# Designing a minibinder against a DUF4939 protein from Austropuccinia psidii

A surface that mixes oily and charged side chains poses a double problem: a binder must cover the hydrophobic parts without stranding polar groups away from water. The site studied here is such a surface, largely helical, with leucines and aromatic rings lying among serines, lysines and acids. It belongs to a DUF4939 domain-containing protein from Austropuccinia psidii MF-1, and the sequence shown may be just one domain of it.

Target sequence: MGQLTQAVSPRDTSKSPAFKTTSMKAPDSFDGTKAYKLGGFIQSCQLIFHNDPESFFSDRKKVLYSNSFLTGRAGKWIEPYLSNISNKDPSSLLNNWQLFETQLFTLFGNPNGVRKAEQE

The binder is a 64-residue minibinder that meets the target with two helices.

Starting binder: SSRDRAMAVIDARKQGYQRRRARLLEELKTADGRGRRRVKRNIYRAELRIALRKTVLYELANPN

Predicted starting complex, target first:
């Protein structure tokens, strides 16, 4: 009997949310010049993955999708990896979401900001 | 579907880079010296971004 004293608060989603039909915007491009935007960029990508797991079940699809929105300094950083885009080794950057995310935060993140290991 | 929506967004960005590449190819016709090297580098970068988006579109269209 005792368990959740607070149910998940129902959002004011009196609007009828169709399952899986989301008009989620693609992430804004991330150019690597504003570290404070990196967390939002990652969160936008992850929300898209969460809402479409059939399209984004593999790390490779997640990383390739997110790479499509990198520009500027971040786009230049990924260029050497693009020459090896056919490599399917799960430990390589283009096939490993955790490595990709960690490298982005290391290179373009706030040094005192979000670190993956500290959040979870 | 959400996959079709994601593919449409990526395709639109690919088309944007294709248009950029086309403009750079026109600029190349009159570029010289340092200007020519800069234009060639920018063409190469546009081509990489097009190739990435082509790969992503292929990967999203093929679930395996």
């Amino acid at each position: 009997m005792g368990q959740l004293t607070q149910a998940v608060s129902p959002r004011d989603t009196s609007k009828s949310p169709a399952f899986k039909t989301t008009s989620m915007k693609a992430p804004d491009s991330f150019d690597g010049t504003k570290a404070y935007k990196l967390g939002g960029f990652i969160q936008s990508c992850q929300l898209i993955f969460h809402n479409d797991p059939e399209s984004f079940f593999s790390d490779r699809k997640k990383v390739l999708y997110s790479n499509s929105f990198l520009t500027g300094r971040a786009g230049k950083w990924i260029e050497p990896y693009l020459s090896n885009i056919s490599n399917k080794d799960p430990s390589s950057l283009l096939n490993n979401w955790q490595l990709f995310e960690t490298q982005l935060f290391t290179l373009f993140g706030n040094p005192n900001g979000v670190r993956k290991a500290e959040q979870e | 579907s959400s996959r079709d929506r994601a593919m449409a967004v990526i395709d639109a960005r690919k088309q944007g880079y294709q248009r950029r590449r086309a403009r750079l190819l026109e600029e190349l016709k009159t570029a010289d010296g340092r200007g020519r090297r800069r234009v060639k580098r920018n063409i190469y970068r546009a081509e990489l971004r097009i190739a990435l988006r082509k790969t992503v579109l292929y990967e999203l269209a093929n679930p395996n």

All structures and outcomes here are computed, with nothing measured in a laboratory. Each design is compared with the baseline, meaning the best design so far, and every mutation is made in the binder.

1. E59R reverses a charge on the binder's second helix, where Glu59 forms a salt bridge with the target's Arg60 and lies against Leu64. The calculation strongly disfavors it, and the baseline stays. No reliable bound arrangement emerges, so the new contacts are unknown. The likely cause is that an attractive ion pair gives way to repulsion from the target's Arg60 and nearby Lys61.

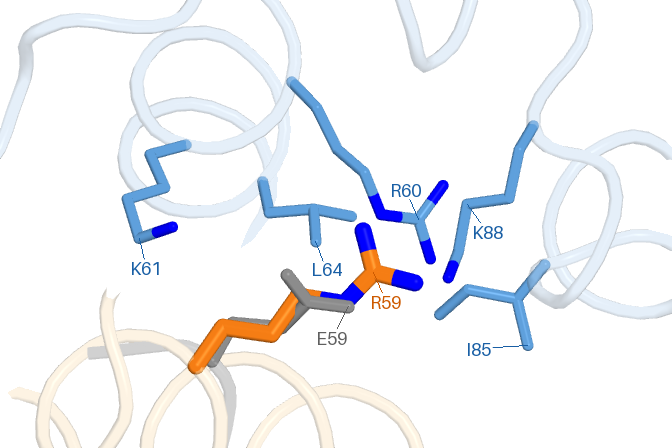
E59R, laid onto the earlier design's pose near the target's Arg60, Lys61 and Leu64, with the old side chain gray, the new one orange and target residues blue. Only one of the repeated predictions is pictured each time, with dashes for its possible hydrogen bonds; only those that persist from model to model count as bonds in the text.

2. S2G removes the side chain of Ser2, which rests against the target's Asp52 at the start of the first helix. The change is predicted to be harmless but no help, and is not kept. Glycine only grazes Asp52, while at the far end of the binder Glu59 and Asn62 gain backbone hydrogen bonds with the target's Lys61. The serine contact seems to contribute little.

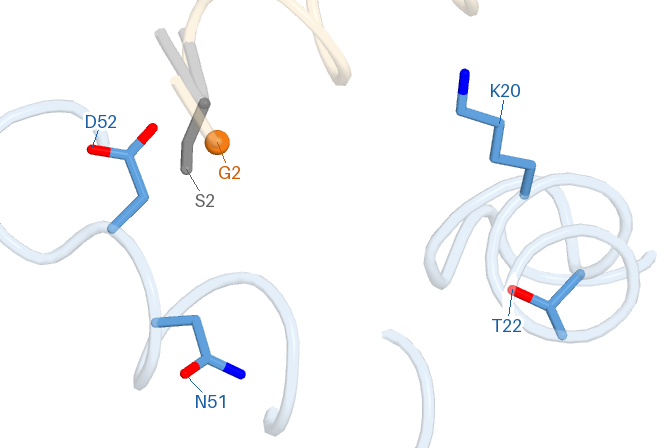
S2G, with the target's Asn51 and Asp52.

3. R3Q replaces Arg3, which touches the target's Ser55 and makes a backbone hydrogen bond with Asp52. Predicted affinity is about the same, so Arg3 stays. Glutamine hardly reaches Ser55, the bond with Asp52 is gone, and a few contacts elsewhere shift. This end of the helix apparently does not depend on a positive charge here.

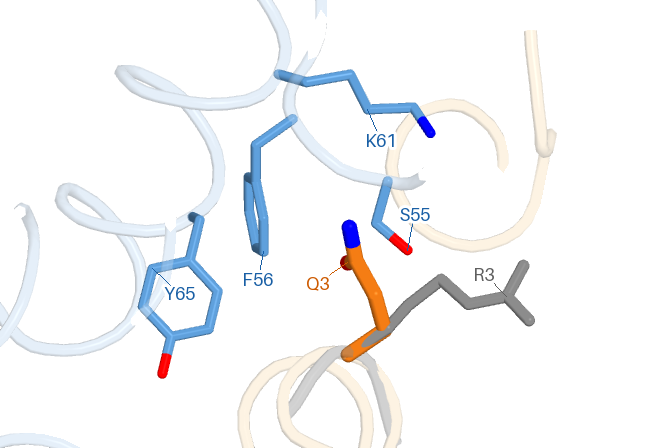
R3Q, with the old binder laid onto the new pose, near the target's Ser55, Phe56 and Tyr65.

4. R45E reverses the charge of Arg45 on the second helix, which lies against the target's Lys76 and Glu79, close to the like charge of the first and salt-bridged to the second. The design comes out level in the prediction and is set aside. Glu45 loses those contacts and sits near the like charge of Glu79. With both signs present on the target, either charge probably meets a mixture of attraction and repulsion.

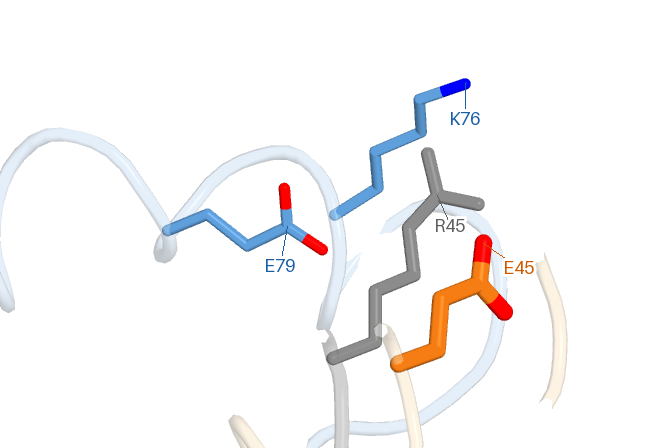
R45E, with the target's Lys76 and Glu79.

5. V56M lengthens Val56, a second-helix residue that sits against the target's Leu64. The calculation shows no real preference, and valine is retained. Methionine keeps Leu64 and also reaches Tyr65. Its extra contact may be offset by the cost of ordering a flexible side chain.

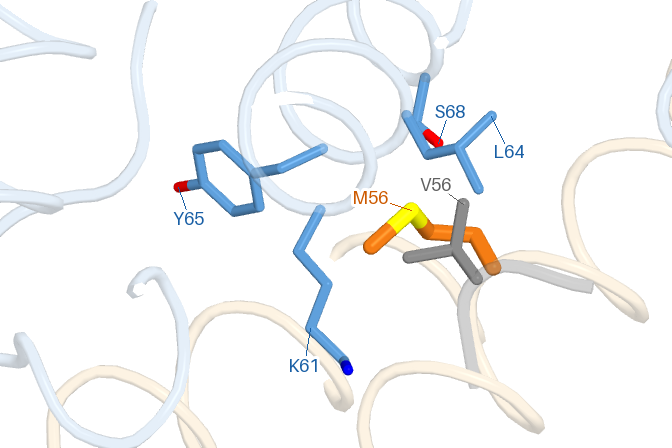
V56M, with the target's Leu64, Tyr65 and Ser68.

6. A6I enlarges Ala6 on the first helix, whose methyl group only brushes the target's Phe56 and Tyr65. Predicted affinity is much higher, and this design becomes the baseline. Isoleucine packs against both rings. The second helix gains contacts too, with the binder's Leu52 reaching the target's Leu64 and Ile85 and its Val56 reaching Tyr65, although Arg3 leaves the target's Ser55. The branched hydrocarbon probably fills a gap beside the aromatic rings and helps both helices settle.

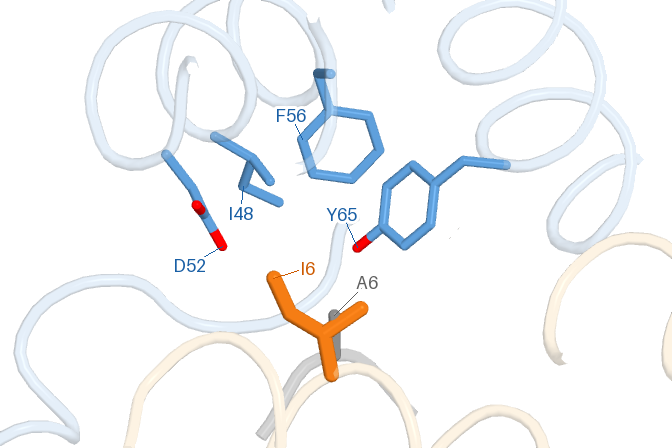
A6I, with the target's Ile48, Asp52, Phe56 and Tyr65.

7. A12K puts a long, positive side chain in place of Ala12, a first-helix residue with no lasting target contact. The predicted effect is neutral, and the baseline is unchanged. Lysine finds no steady partner either, presumably because this position faces solvent.

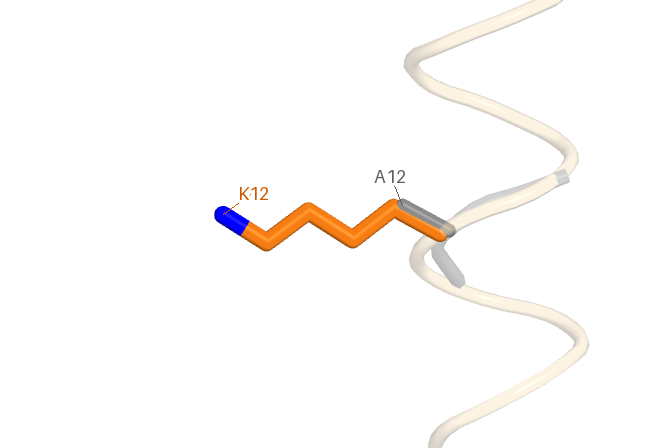
A12K, with no target residue close enough to be drawn.

8. L52W introduces a large ring system on the second helix, where Leu52 nestles among the target's Leu64, Asn67, Ser68, Leu82 and Ile85. This design falls far behind in the prediction and is dropped. Tryptophan still touches Asn67, Leu82 and Ile85 but loses Leu64 and Ser68, and the binder's Val56 comes away from the target's Tyr65. The ring probably cannot sit in the hollow as leucine does.

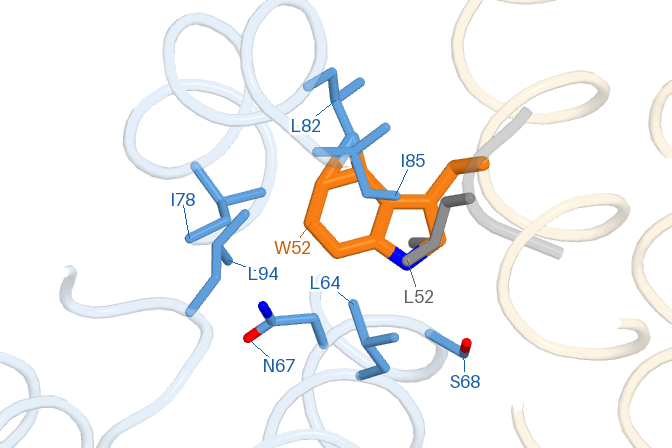
L52W, with the target's Leu64, Asn67, Ser68, Leu82 and Ile85.

9. R49I exchanges Arg49, which forms a second-helix salt bridge with the target's Glu79, for a shorter hydrocarbon. It is predicted to be very harmful, and arginine stays. The complex cannot be modelled with confidence. Isoleucine can neither pair with an acid nor donate side-chain hydrogen bonds, so the position plausibly needs arginine's reach and polar tip.

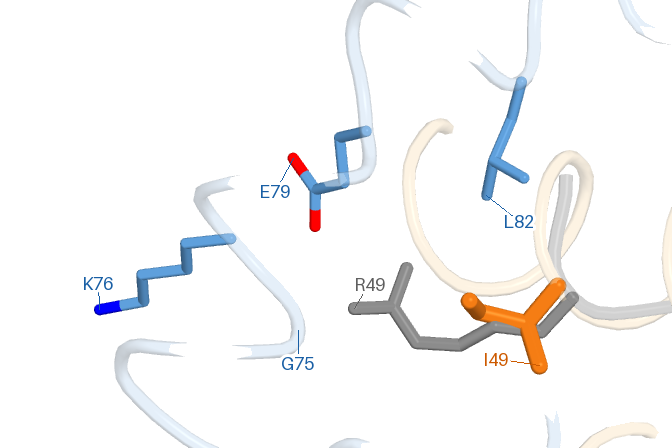
R49I, with the target's Gly75, Lys76, Glu79 and Leu82.

10. L52E places an acid where the binder's Leu52 touches both the polar Asn67 and Ser68 and the oily Leu64, Leu82 and Ile85 of the target. Predicted affinity is much lower, so the mutation is discarded. Glutamate hydrogen-bonds to Asn67 and Ser68 and stays against Leu82 and Ile85, but loses Leu64. The new bonds probably cannot repay the cost of taking a carboxylate out of water and giving up leucine's fit.

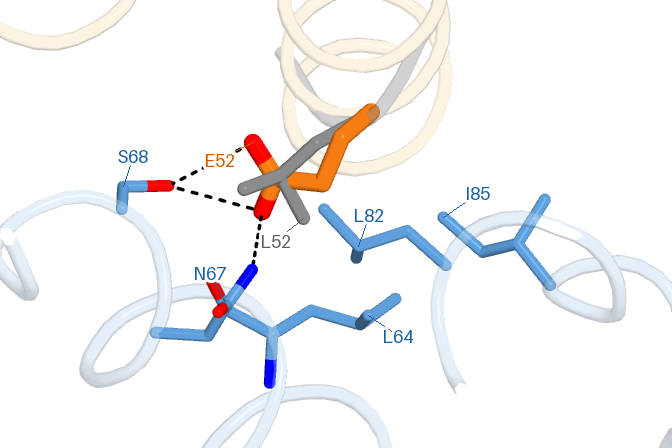
L52E, with the target's Leu64, Asn67, Ser68, Leu82 and Ile85.

11. L52R puts a long, positive side chain at the same position, replacing the leucine that lies between the target's Leu64, Leu82 and Ile85. The calculation disfavors it heavily, and Leu52 remains. No trustworthy model of the complex results. Arginine is likely both too long and too polar for this hollow.

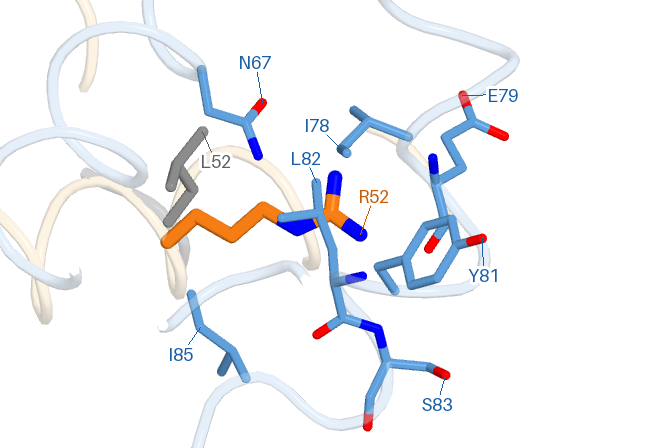
L52R, laid onto the earlier design's pose near the target's Asn67, Glu79, Leu82 and Ile85.

12. R53Y replaces Arg53 on the second helix, which leans on the target's Ser68 and hydrogen-bonds to its backbone. The design comes out behind in the prediction and is not adopted. Tyrosine preserves both interactions, so the local contacts do not explain the loss. Nearby, the binder's Arg49 trades its salt bridge with the target's Glu79 for bonds to the backbone of Asn67 and Leu70, and Val56 loses the target's Tyr65. The long, rigid side chain may disturb the surrounding fit.

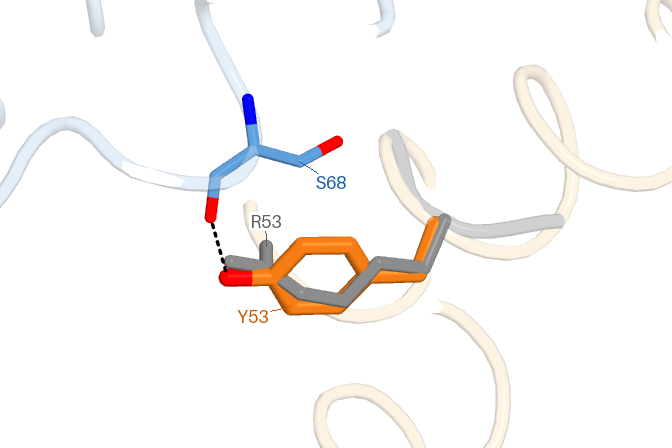
R53Y, with the target's Ser68.

13. L52M keeps the hydrophobic character but removes the branch of Leu52, the residue cradled by the target's Leu64, Asn67, Ser68, Leu82 and Ile85. It is predicted to be very harmful and is rejected. The binder has no dependable placement on the target. Together with tryptophan, glutamate and arginine, this suggests that the hollow selects for leucine's compact, branched shape as well as its oiliness.

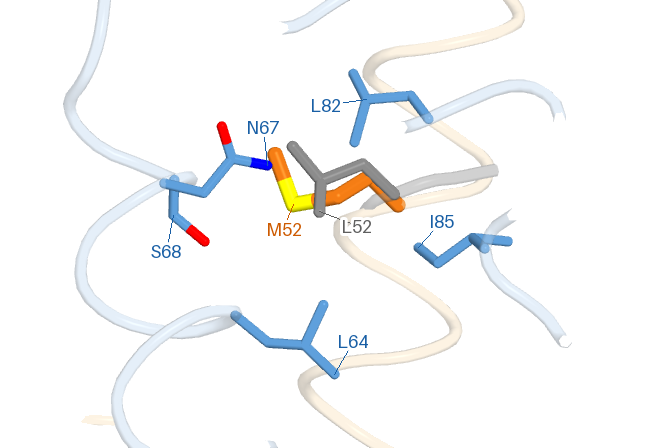
L52M, with the target's Leu64, Asn67, Ser68, Leu82 and Ile85.

14. L48Q makes a polar residue of Leu48, which in the baseline lies on the target's Glu79 and Leu82, one helical turn from the binder's Leu52. Predicted affinity is lower, and leucine is kept. Glutamine makes only a faint contact with Glu79 and loses Leu82. An amide is probably a poorer cover for this hydrophobic edge.

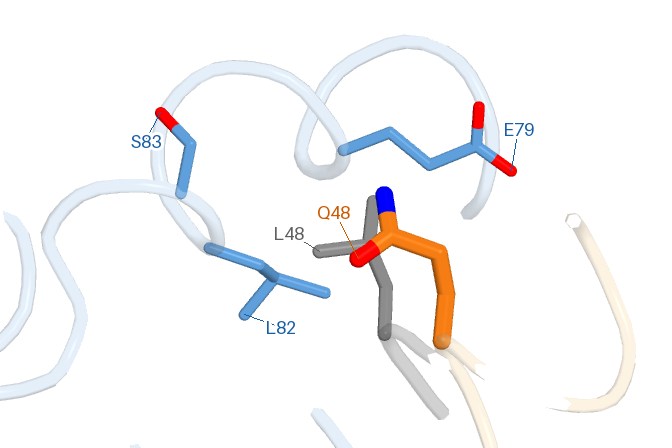
L48Q, with the target's Glu79, Leu82 and Ser83.

15. R13F substitutes an aromatic ring for Arg13 on the first helix, which hydrogen-bonds to the target's Ser29 and lies against Phe69. The calculation disfavors it by a wide margin, leaving the baseline as it is. Phenylalanine still meets Phe69, but its side chain cannot make the hydrogen bond. Arginine likely suits this spot because it can both lie along a ring and reach a polar partner.

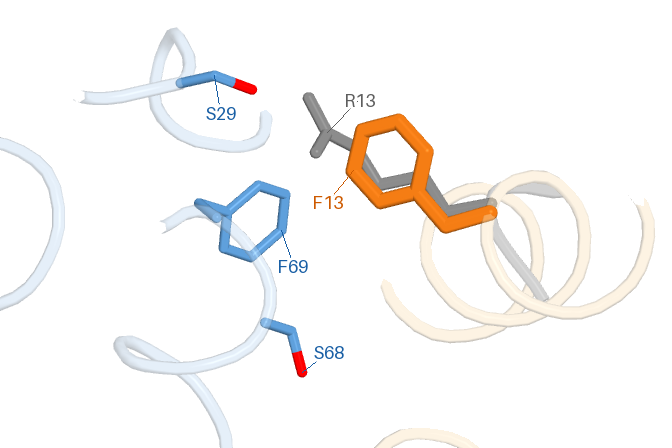
R13F, with the target's Ser29, Ser68 and Phe69.

16. N62Q adds a methylene group to Asn62, which sits in the binder's C-terminal loop and makes a backbone hydrogen bond with the target's Lys61. The design comes out ahead in the prediction and becomes the baseline, carrying A6I with it. Glutamine keeps the same bond. The binder's Asn64 now rests on the target's Phe57, while Glu59 loses its packing against Lys61. The gain may come from a repositioned tail, since the contacts of residue 62 itself do not account for it.

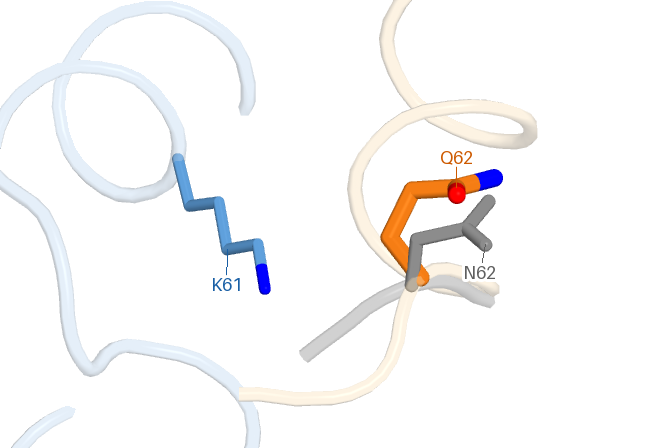
N62Q, with the target's Lys61.

17. I10A trims Ile10, which lies on the target's Tyr65 and Phe69, one turn along from the binder's Ile6. Predicted affinity drops sharply, and isoleucine stays. Alanine loses both rings and only skims Ser68. The binder shifts on the target, and its Arg13 loses Ser29 and Phe69, despite some new contacts on the second helix. Ile10 therefore seems to hold the first helix in position.

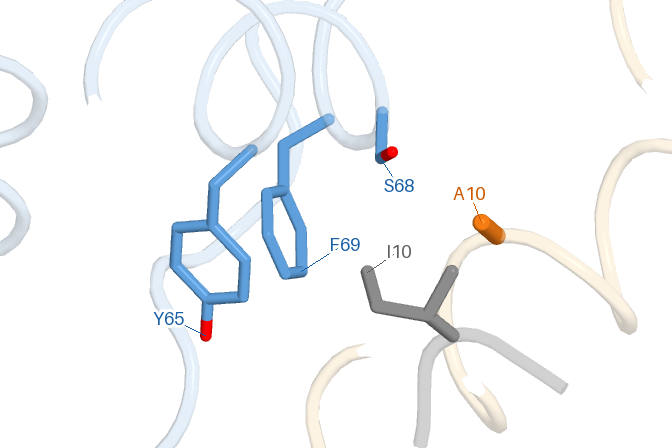
I10A, with the target's Tyr65, Ser68 and Phe69.

18. R53H puts a small, polar ring in place of Arg53, which touches the target's Ser68 and bonds to its backbone. The mutation is favored by the calculation and joins the baseline. Histidine stays against Ser68 without the hydrogen bond, and the binder's Arg13 switches from the target's Ser29 to the backbone of Ser68. Being shorter than arginine or tyrosine, both of which take that backbone bond themselves, histidine may free the site for Arg13.

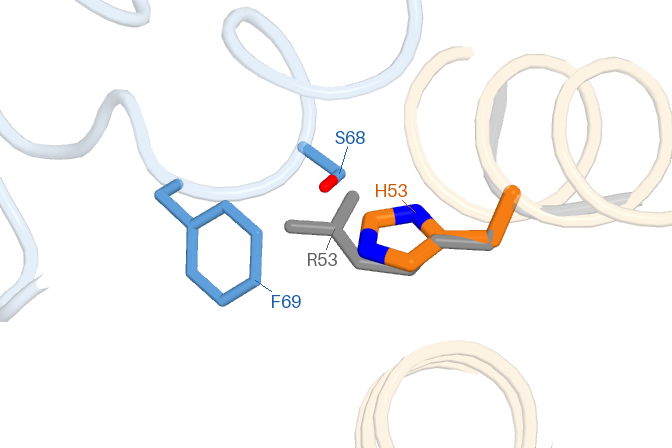
R53H, with the target's Ser68 and Phe69.

The best design overall carries A6I, N62Q and R53H. It comes out far ahead of the starting binder in the prediction, and its interface is modelled with confidence.

Final binder: SSRDRIMAVIDARKQGYQRRRARLLEELKTADGRGRRRVKRNIYRAELRIALHKTVLYELAQPN

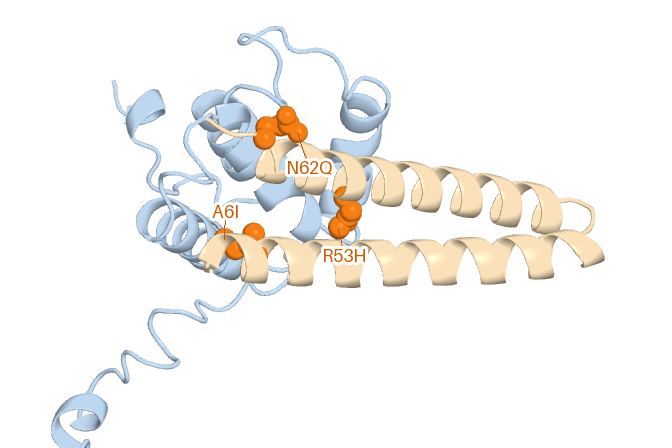
The whole final complex, with the target pale blue, the binder pale orange and the side chains that differ from the start as orange spheres.

The predictions favor a binder that covers two hydrophobic areas with well-fitted, branched side chains. The target's aromatic patch of Phe56, Tyr65 and Phe69 is best served by isoleucine at binder positions 6 and 10, with alanine much poorer at either. The hollow by the target's Leu82 and Ile85 calls for leucine at binder position 52, supported by leucine at 48.

Around this core, the predictions favor particular polar residues. These are an acid at binder position 59, facing the target's Arg60, and arginines at 13 and 49, which in the final model bond to the target's backbone at Ser68 and at Asn67 and Leu70, respectively. Histidine is preferred at binder position 53 and glutamine at 62, perhaps for their effects on neighbors. Positions 2, 3, 12, 45 and 56 each tolerate the one substitution tried.

The changes to avoid, by these predictions, are a positive charge at binder position 59, hydrophobic replacements for Arg13 or Arg49, tyrosine at 53, glutamine at 48, and a bulky, charged or unbranched residue at 52. An added contact or hydrogen bond does not by itself raise predicted affinity, which seems to depend more on how each side chain fits its surroundings.